The target is RPABC3, a subunit of DNA-directed RNA polymerases I, II and III, from Dikarya.

Target sequence: MSGILFEDMFIVDSTDPGRYNKVCRITGHSSTSKDITITLDINKELFPVQNHDSLTITLASSLGNESSMITSNGSWRPPKPDERSLADDYDYVMYGTVYKFEENADNDKMAVYISFGGLLMRLEGGYRSLSNLKQENAYILIRHYKDN

Starting minibinder: SFEDDFEFFNRLLDILDRVMERHGGLPTEEALRELAREVLRLGREMGMNEALVRDIITSWIEAILAGEEDVPDFAVWTRRRR

Folding the sequences together gives this model.
Amino acid sequence: MSGILFEDMFIVDSTDPGRYNKVCRITGHSSTSKDITITLDINKELFPVQNHDSLTITLASSLGNESSMITSNGSWRPPKPDERSLADDYDYVMYGTVYKFEENADNDKMAVYISFGGLLMRLEGGYRSLSNLKQENAYILIRHYKDN
Amino acid sequence: SFEDDFEFFNRLLDILDRVMERHGGLPTEEALRELAREVLRLGREMGMNEALVRDIITSWIEAILAGEEDVPDFAVWTRRRR
Repeated sequence: MSGILFEDMFIVDSTDPGRYNKVCRITGHSSTSKDITITLDINKELFPVQNHDSLTITLASSLGNESSMITSNGSWRPPKPDERSLADDYDYVMYGTVYKFEENADNDKMAVYISFGGLLMRLEGGYRSLSNLKQENAYILIRHYKDN
Repeated sequence: SFEDDFEFFNRLLDILDRVMERHGGLPTEEALRELAREVLRLGREMGMNEALVRDIITSWIEAILAGEEDVPDFAVWTRRRR
């Protein structure tokens, strides 16, 4: 898929429902890449998550059919039921704005911050892993890793 | 810090609750203008990123005008397969 900016597998370390009963803040770490961690707000009614769950998390600049998903006035729309896209392989999708980057040249670390309509993400890791996320917008796509 | 951004989100939920209660739960033009004004004010007070604040305002207003009963479902969708 030509739109993929980041993809990794994460183990959920903590879940915190906070003050709002439909939103859960999760933290996790990459099971395959050193030093990659995530903090992410999700709609827990649509995508329930528990500690120790394994998640595939993908960040993408496009779903592969972006021209059909943008209305004539430039607004985004959800895909129609029979449209194929990258989202077909996932259970939970959000679209948002990359609003902040933090870089530490001393240890080659980077953090990327995305707002999905107010649901926040902080993704932290090595510069090589995250530098492609220097964009204005991104999709996040999540699924539970298929377990036995 | 990310904790500061998260605190902003919590205060936004307080604003939403108060504004909608004040207007009887009805998304009148006056209610939506008050909501946008309050969110912008809070964003300036907390020094929040403008893109973050605009994303939230746009998403909330669009969800409310679309008739969504659960306002915090802004900008979130899932695809059900299988």

Every structure and binding outcome described here is predicted by computation, and none has been measured.

## Trial 1: Positions 51 and 75

The binder takes two substitutions, alanine 51 to leucine in helix 3 and alanine 75 to glutamine in a loop. Ala51 has no consistent contact with the target, while Ala75 grazes target Met94 and Tyr95.

Together they are expected to enhance affinity, and the variant becomes the incumbent, the design on which further trials build. Leu51 rests against target Tyr99, whereas Gln75 only brushes the surface. Binder Asp55 gains a hydrogen bond to target Thr97 and packing against Thr97 and Ser115, while binder Phe74 and Trp77 lose contact with target Gly117 and Leu63, respectively. Better seating of helix 3 is plausible, but neither substitution can be credited alone.

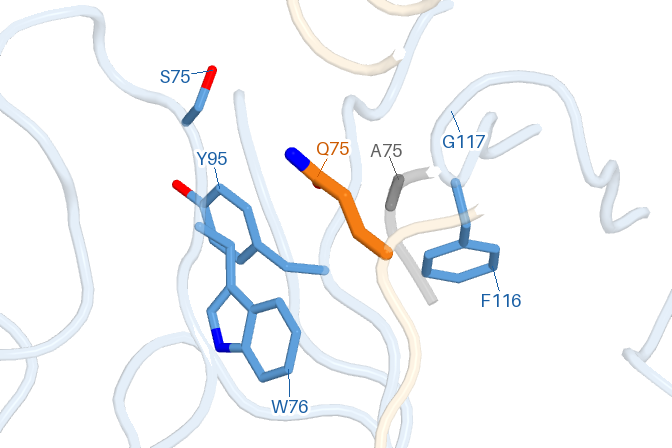
Alanine 75 to glutamine, with the old side chain gray, the new one orange, and target residues including Trp76, Tyr95 and Phe116 blue. Dashes in these pictures mark polar contacts in a single prediction; only those that persist from model to model count as bonds in the text.

## Trial 2: Position 77

Tryptophan 77 to methionine alters a binder loop residue that lies against target Val93 and shares a backbone hydrogen bond with it.

Predicted affinity is essentially unchanged, and the incumbent stays. Met77 keeps the packing without the hydrogen bond, suggesting that a flexible hydrophobic side chain can stand in for the ring.

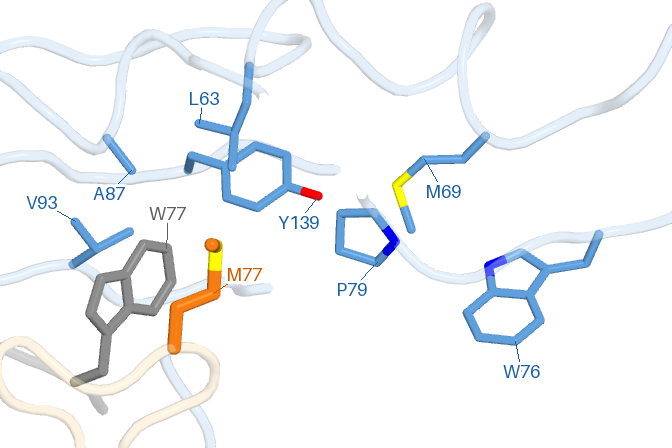
Tryptophan 77 to methionine, with target residues including Trp76, Pro79 and Val93.

## Trial 3: Position 55

In binder helix 3, the substitution is aspartate 55 to threonine. Asp55 nestles against target Thr97 and Ser115, hydrogen bonding to both and to the backbone of Gly117.

This is expected to reduce affinity greatly, and the variant cannot be placed reliably on the target. Threonine's hydroxyl probably cannot reproduce a network organized around a carboxylate, which can accept hydrogen bonds from several directions.

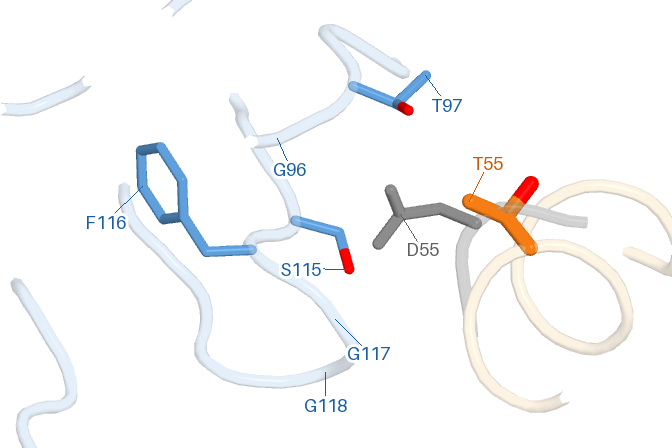
Aspartate 55 to threonine, near target Thr97, Ser115 and Gly117.

## Trial 4: Position 52

Leucine 52 to tyrosine enlarges a residue of binder helix 3 that leans on target Tyr99.

The larger side chain is expected to reduce affinity. Tyr52 still meets target Tyr99 and also reaches Ser115, Gly118 and Leu120, but binder Asp5 loses its packing against Tyr99. The ring may crowd its neighbors: touching more of the target need not mean fitting it better.

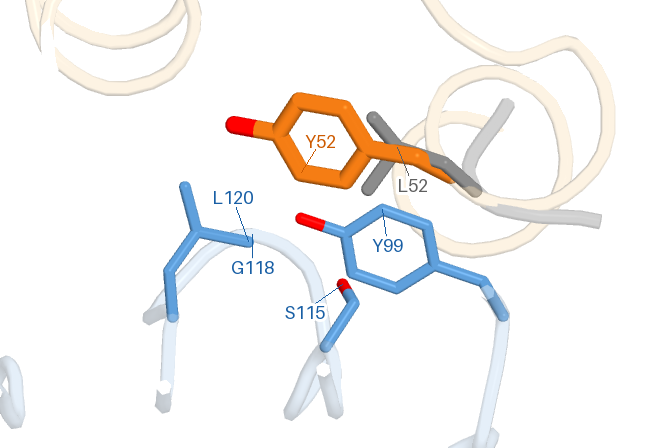
Leucine 52 to tyrosine, among target Tyr99, Ser115, Gly118 and Leu120.

## Trial 5: Position 60

Binder Trp60, in helix 3, hydrogen bonds to the backbone of target Gly117. This trial changes tryptophan 60 to tyrosine.

A sharp reduction in affinity is expected, and no trustworthy bound arrangement emerges. Tyrosine can also donate a hydrogen bond, but its hydroxyl probably cannot occupy the position of tryptophan's indole NH.

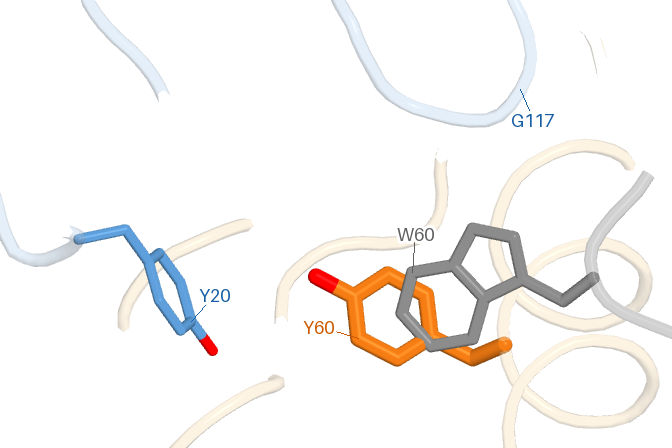
Tryptophan 60 to tyrosine, with target Tyr20 and Gly117.

## Trial 6: Position 52

Leucine 52 to serine puts a small polar residue where the binder's leucine meets target Tyr99.

The substitution is expected to reduce affinity severely, leaving the binder's placement uncertain. Serine likely removes hydrophobic bulk that supports the interface or the binder's own fold.

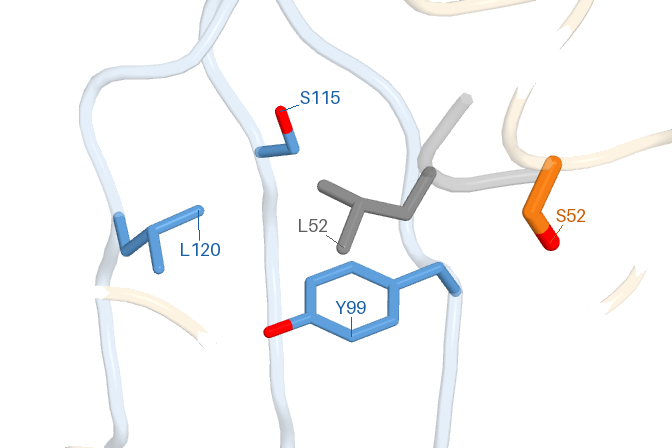
Leucine 52 to serine, with the variant overlaid on the earlier design's pose beside target Tyr99, Ser115 and Leu120.

## Trial 7: Positions 52 and 69

This trial pairs leucine 52 to valine with glutamate 69 to glutamine. Binder Leu52 touches target Tyr99, while Glu69, in a binder loop, has no lasting target partner.

Expected affinity falls steeply, with no dependable model of the complex. Valine is shorter than leucine and less suited to a helix, making it the likelier cause, although the effect of Gln69 cannot be separated out.

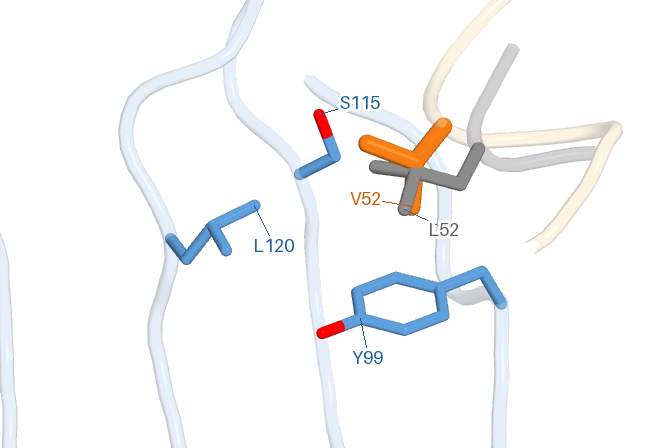
Leucine 52 to valine, with target Tyr99, Ser115 and Leu120.

## Trial 8: Position 9

Phenylalanine 9 to tryptophan widens a ring in binder helix 1 that lies over target Gly118.

The change is expected to reduce affinity. Trp9 keeps that contact, and binder Arg81 gains a salt bridge to target Asp91, so the contacts do not explain the loss.

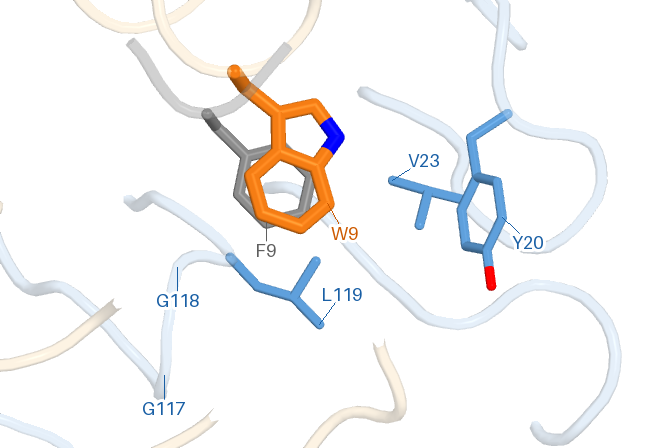
Phenylalanine 9 to tryptophan, near target Tyr20, Gly118 and Leu119.

## Trial 9: Position 52

Leucine 52 to phenylalanine offers target Tyr99 a nonpolar ring in place of the binder's branched side chain.

Reduced affinity is expected. Phe52 contacts target Tyr99, Ser115 and Leu120, and binder Asn10 gains a backbone hydrogen bond with target Tyr20. Since phenylalanine and tyrosine both fall short, ring size or shape seems a likelier problem than tyrosine's hydroxyl.

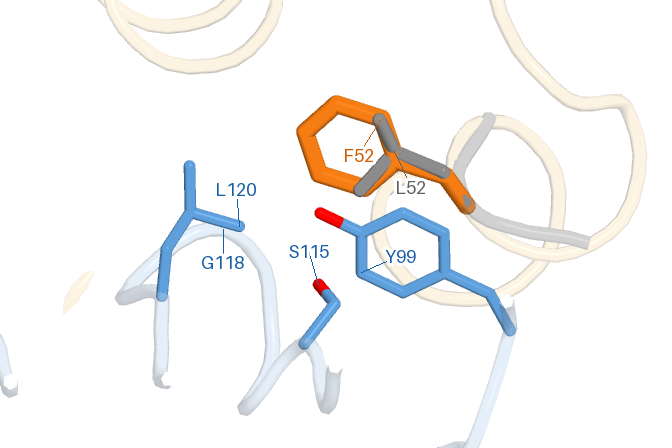
Leucine 52 to phenylalanine, among target Tyr99, Ser115, Gly118 and Leu120.

## Trial 10: Position 79

Near the binder's C-terminus, arginine 79 to tyrosine replaces a loop residue that touches target Tyr90 and pairs its backbone with that of target Asp91.

Affinity is expected to hold about steady, so the incumbent keeps Arg79. Tyr79 packs against target Ala87 instead and retains the backbone hydrogen bond, which may matter more here than side-chain identity.

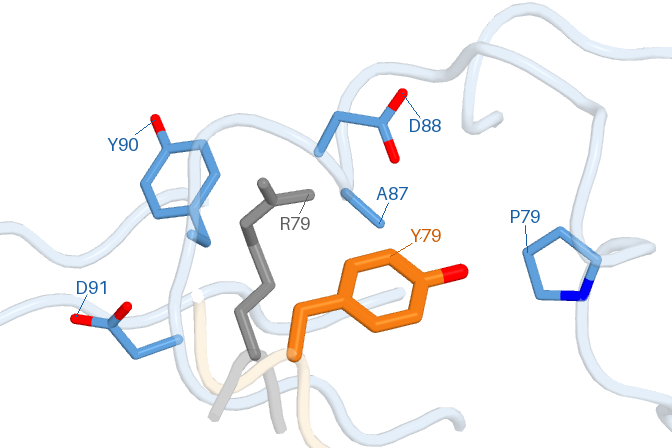
Arginine 79 to tyrosine, near target Ala87, Tyr90 and Asp91.

## Trial 11: Position 60

Tryptophan 60 to leucine places an aliphatic side chain where the binder hydrogen bonds to the backbone of target Gly117.

This is expected to reduce affinity drastically, and the modelled binder finds no convincing position. Leucine's side chain has no hydrogen bond donor. Taken with the tyrosine result, this suggests that the site depends on the indole's particular shape and donor geometry.

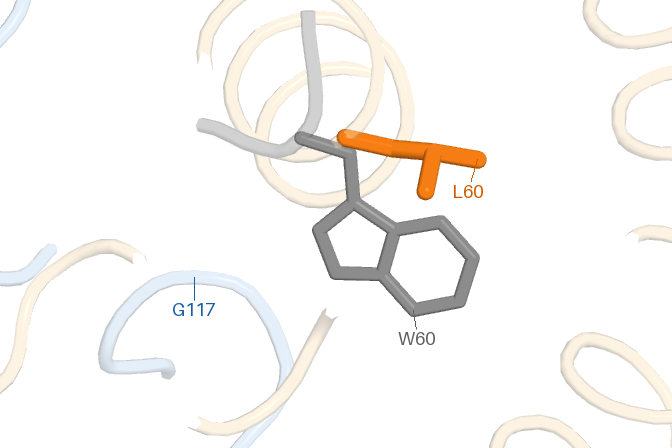
Tryptophan 60 to leucine, beside target Gly117.

## Trial 12: Position 10

In binder helix 1, asparagine 10 to tyrosine replaces a residue that only skims target Arg19.

The substitution is expected to enhance affinity, and this variant becomes the incumbent. Tyr10 lies against target Arg19 and Tyr20. Binder Glu7 also gains a salt bridge to target Arg19, and binder Phe6 now touches target Asp41. The broad ring probably fills space that asparagine leaves open, steadying helix 1 against this target loop.

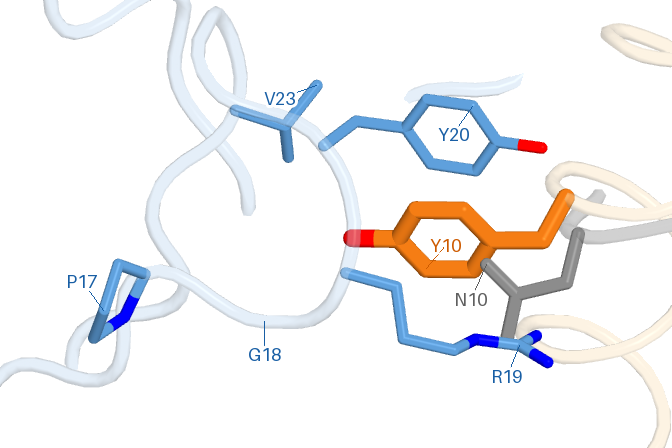
Asparagine 10 to tyrosine, near target Gly18, Arg19 and Tyr20.

## Trial 13: Position 75

Glutamine 75 to asparagine shortens a binder loop residue that has no persistent target contact in the incumbent.

The shorter amide is expected to reduce affinity. Yet Asn75 forms a backbone hydrogen bond with target Tyr95, and binder Arg79 gains packing against target Asp88. These contacts leave the outcome unexplained.

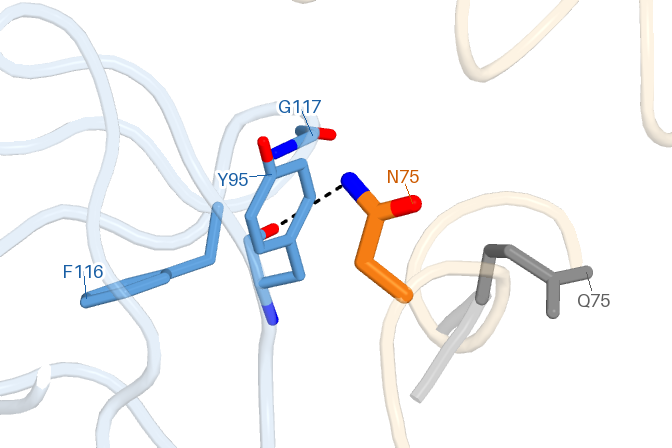
Glutamine 75 to asparagine, with target Tyr95, Phe116 and Gly117.

## Trial 14: Position 6

Phenylalanine 6 to arginine adds a charge to binder helix 1, where Phe6 sits against target Arg25, Asp41 and Leu120.

Enhanced affinity is expected, and the variant takes over as incumbent. Arg6 gives up the contacts with target Asp41 and Leu120, stays against Arg25 and forms a salt bridge with Asp16. That attraction appears to outweigh any repulsion between the neighboring arginines.

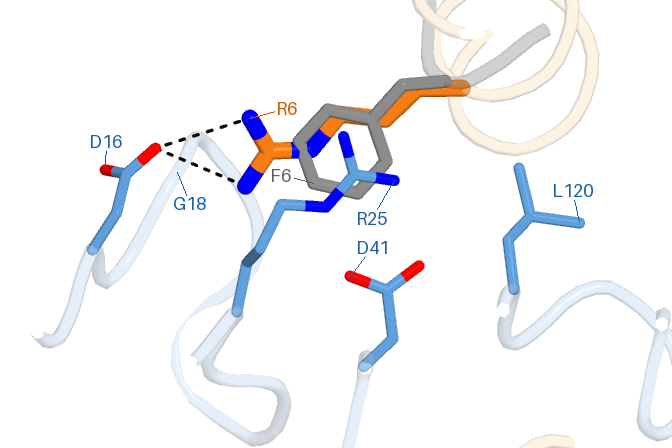
Phenylalanine 6 to arginine, among target Asp16, Arg25, Asp41 and Leu120.

## Trial 15: Positions 7 and 13

Binder helix 1 receives both glutamate 7 to aspartate and leucine 13 to tyrosine. Glu7 forms a salt bridge with target Arg19, and Leu13 rests on target Tyr20.

The pair is expected to reduce affinity. Tyr13 retains leucine's partner, but Asp7 no longer engages the target. Aspartate may be too short for the salt bridge, though a cost from Tyr13 cannot be excluded.

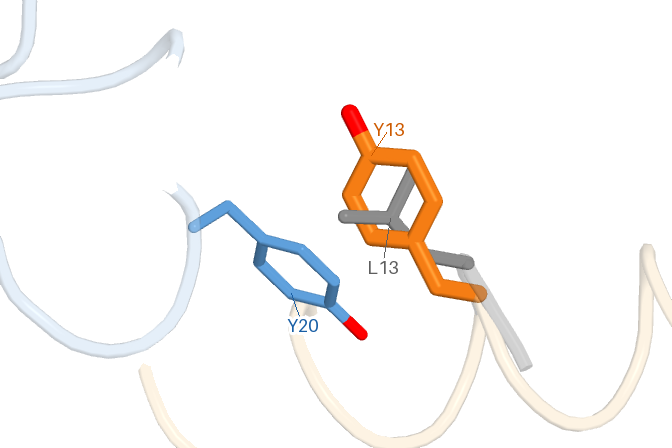
Leucine 13 to tyrosine, beside target Tyr20.

## Trial 16: Position 49

Asparagine 49 to serine trims a binder loop residue that contacts target Tyr99 and hydrogen bonds to its backbone.

Little change in affinity is expected, and the incumbent stands. Ser49 merely grazes target Tyr99, while binder Thr78 gains packing against target Tyr92. Either the lost contacts contribute little or the new one offsets them.

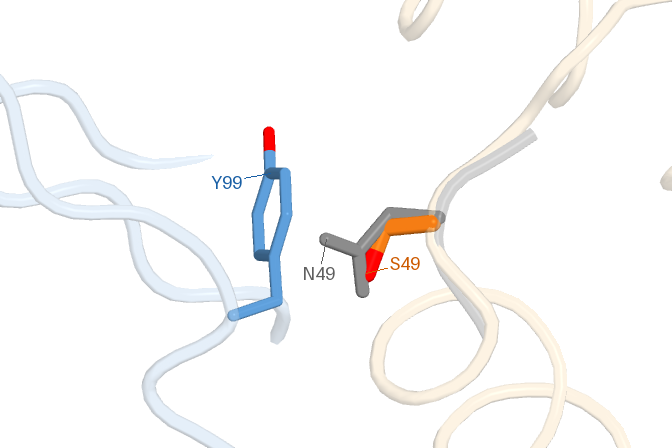
Asparagine 49 to serine, beside target Tyr99.

## What the target wants

The best design is the incumbent from trial 14, which combines Arg6, Tyr10, Leu51 and Gln75. Together these substitutions are expected to enhance affinity greatly over the start, and the interface is predicted with confidence.

Best design: SFEDDREFFYRLLDILDRVMERHGGLPTEEALRELAREVLRLGREMGMNELLVRDIITSWIEAILAGEEDVPDFQVWTRRRR

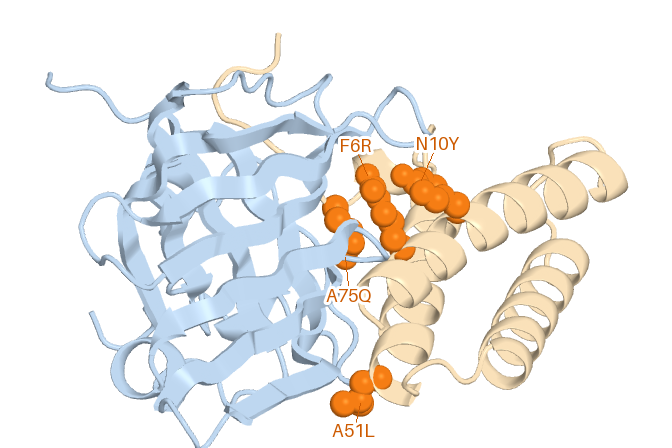
The whole complex, with the target pale blue, the binder pale orange and side chains that differ from the start as orange spheres.

The predictions favor a closely fitted binder helix 3. It needs a carboxylate at position 55 for target Thr97, Ser115 and Gly117, tryptophan at 60 for the Gly117 backbone, and leucine at 52 against target Tyr99. Leucine at 51 adds packing there, although it is tested only alongside glutamine at 75.

On binder helix 1, they favor arginine at 6 for target Asp16, phenylalanine at 9 over target Gly118, tyrosine at 10 against target Arg19 and Tyr20, and probably glutamate at 7 to reach Arg19. The binder's loops tolerate serine at 49, methionine at 77 or tyrosine at 79, though glutamine is preferred to asparagine at 75.

The predictions argue most strongly against replacing binder Asp55 or Trp60 and against shrinking Leu52. They also disfavor aromatic rings at 52 and tryptophan at 9, even when those variants add contacts.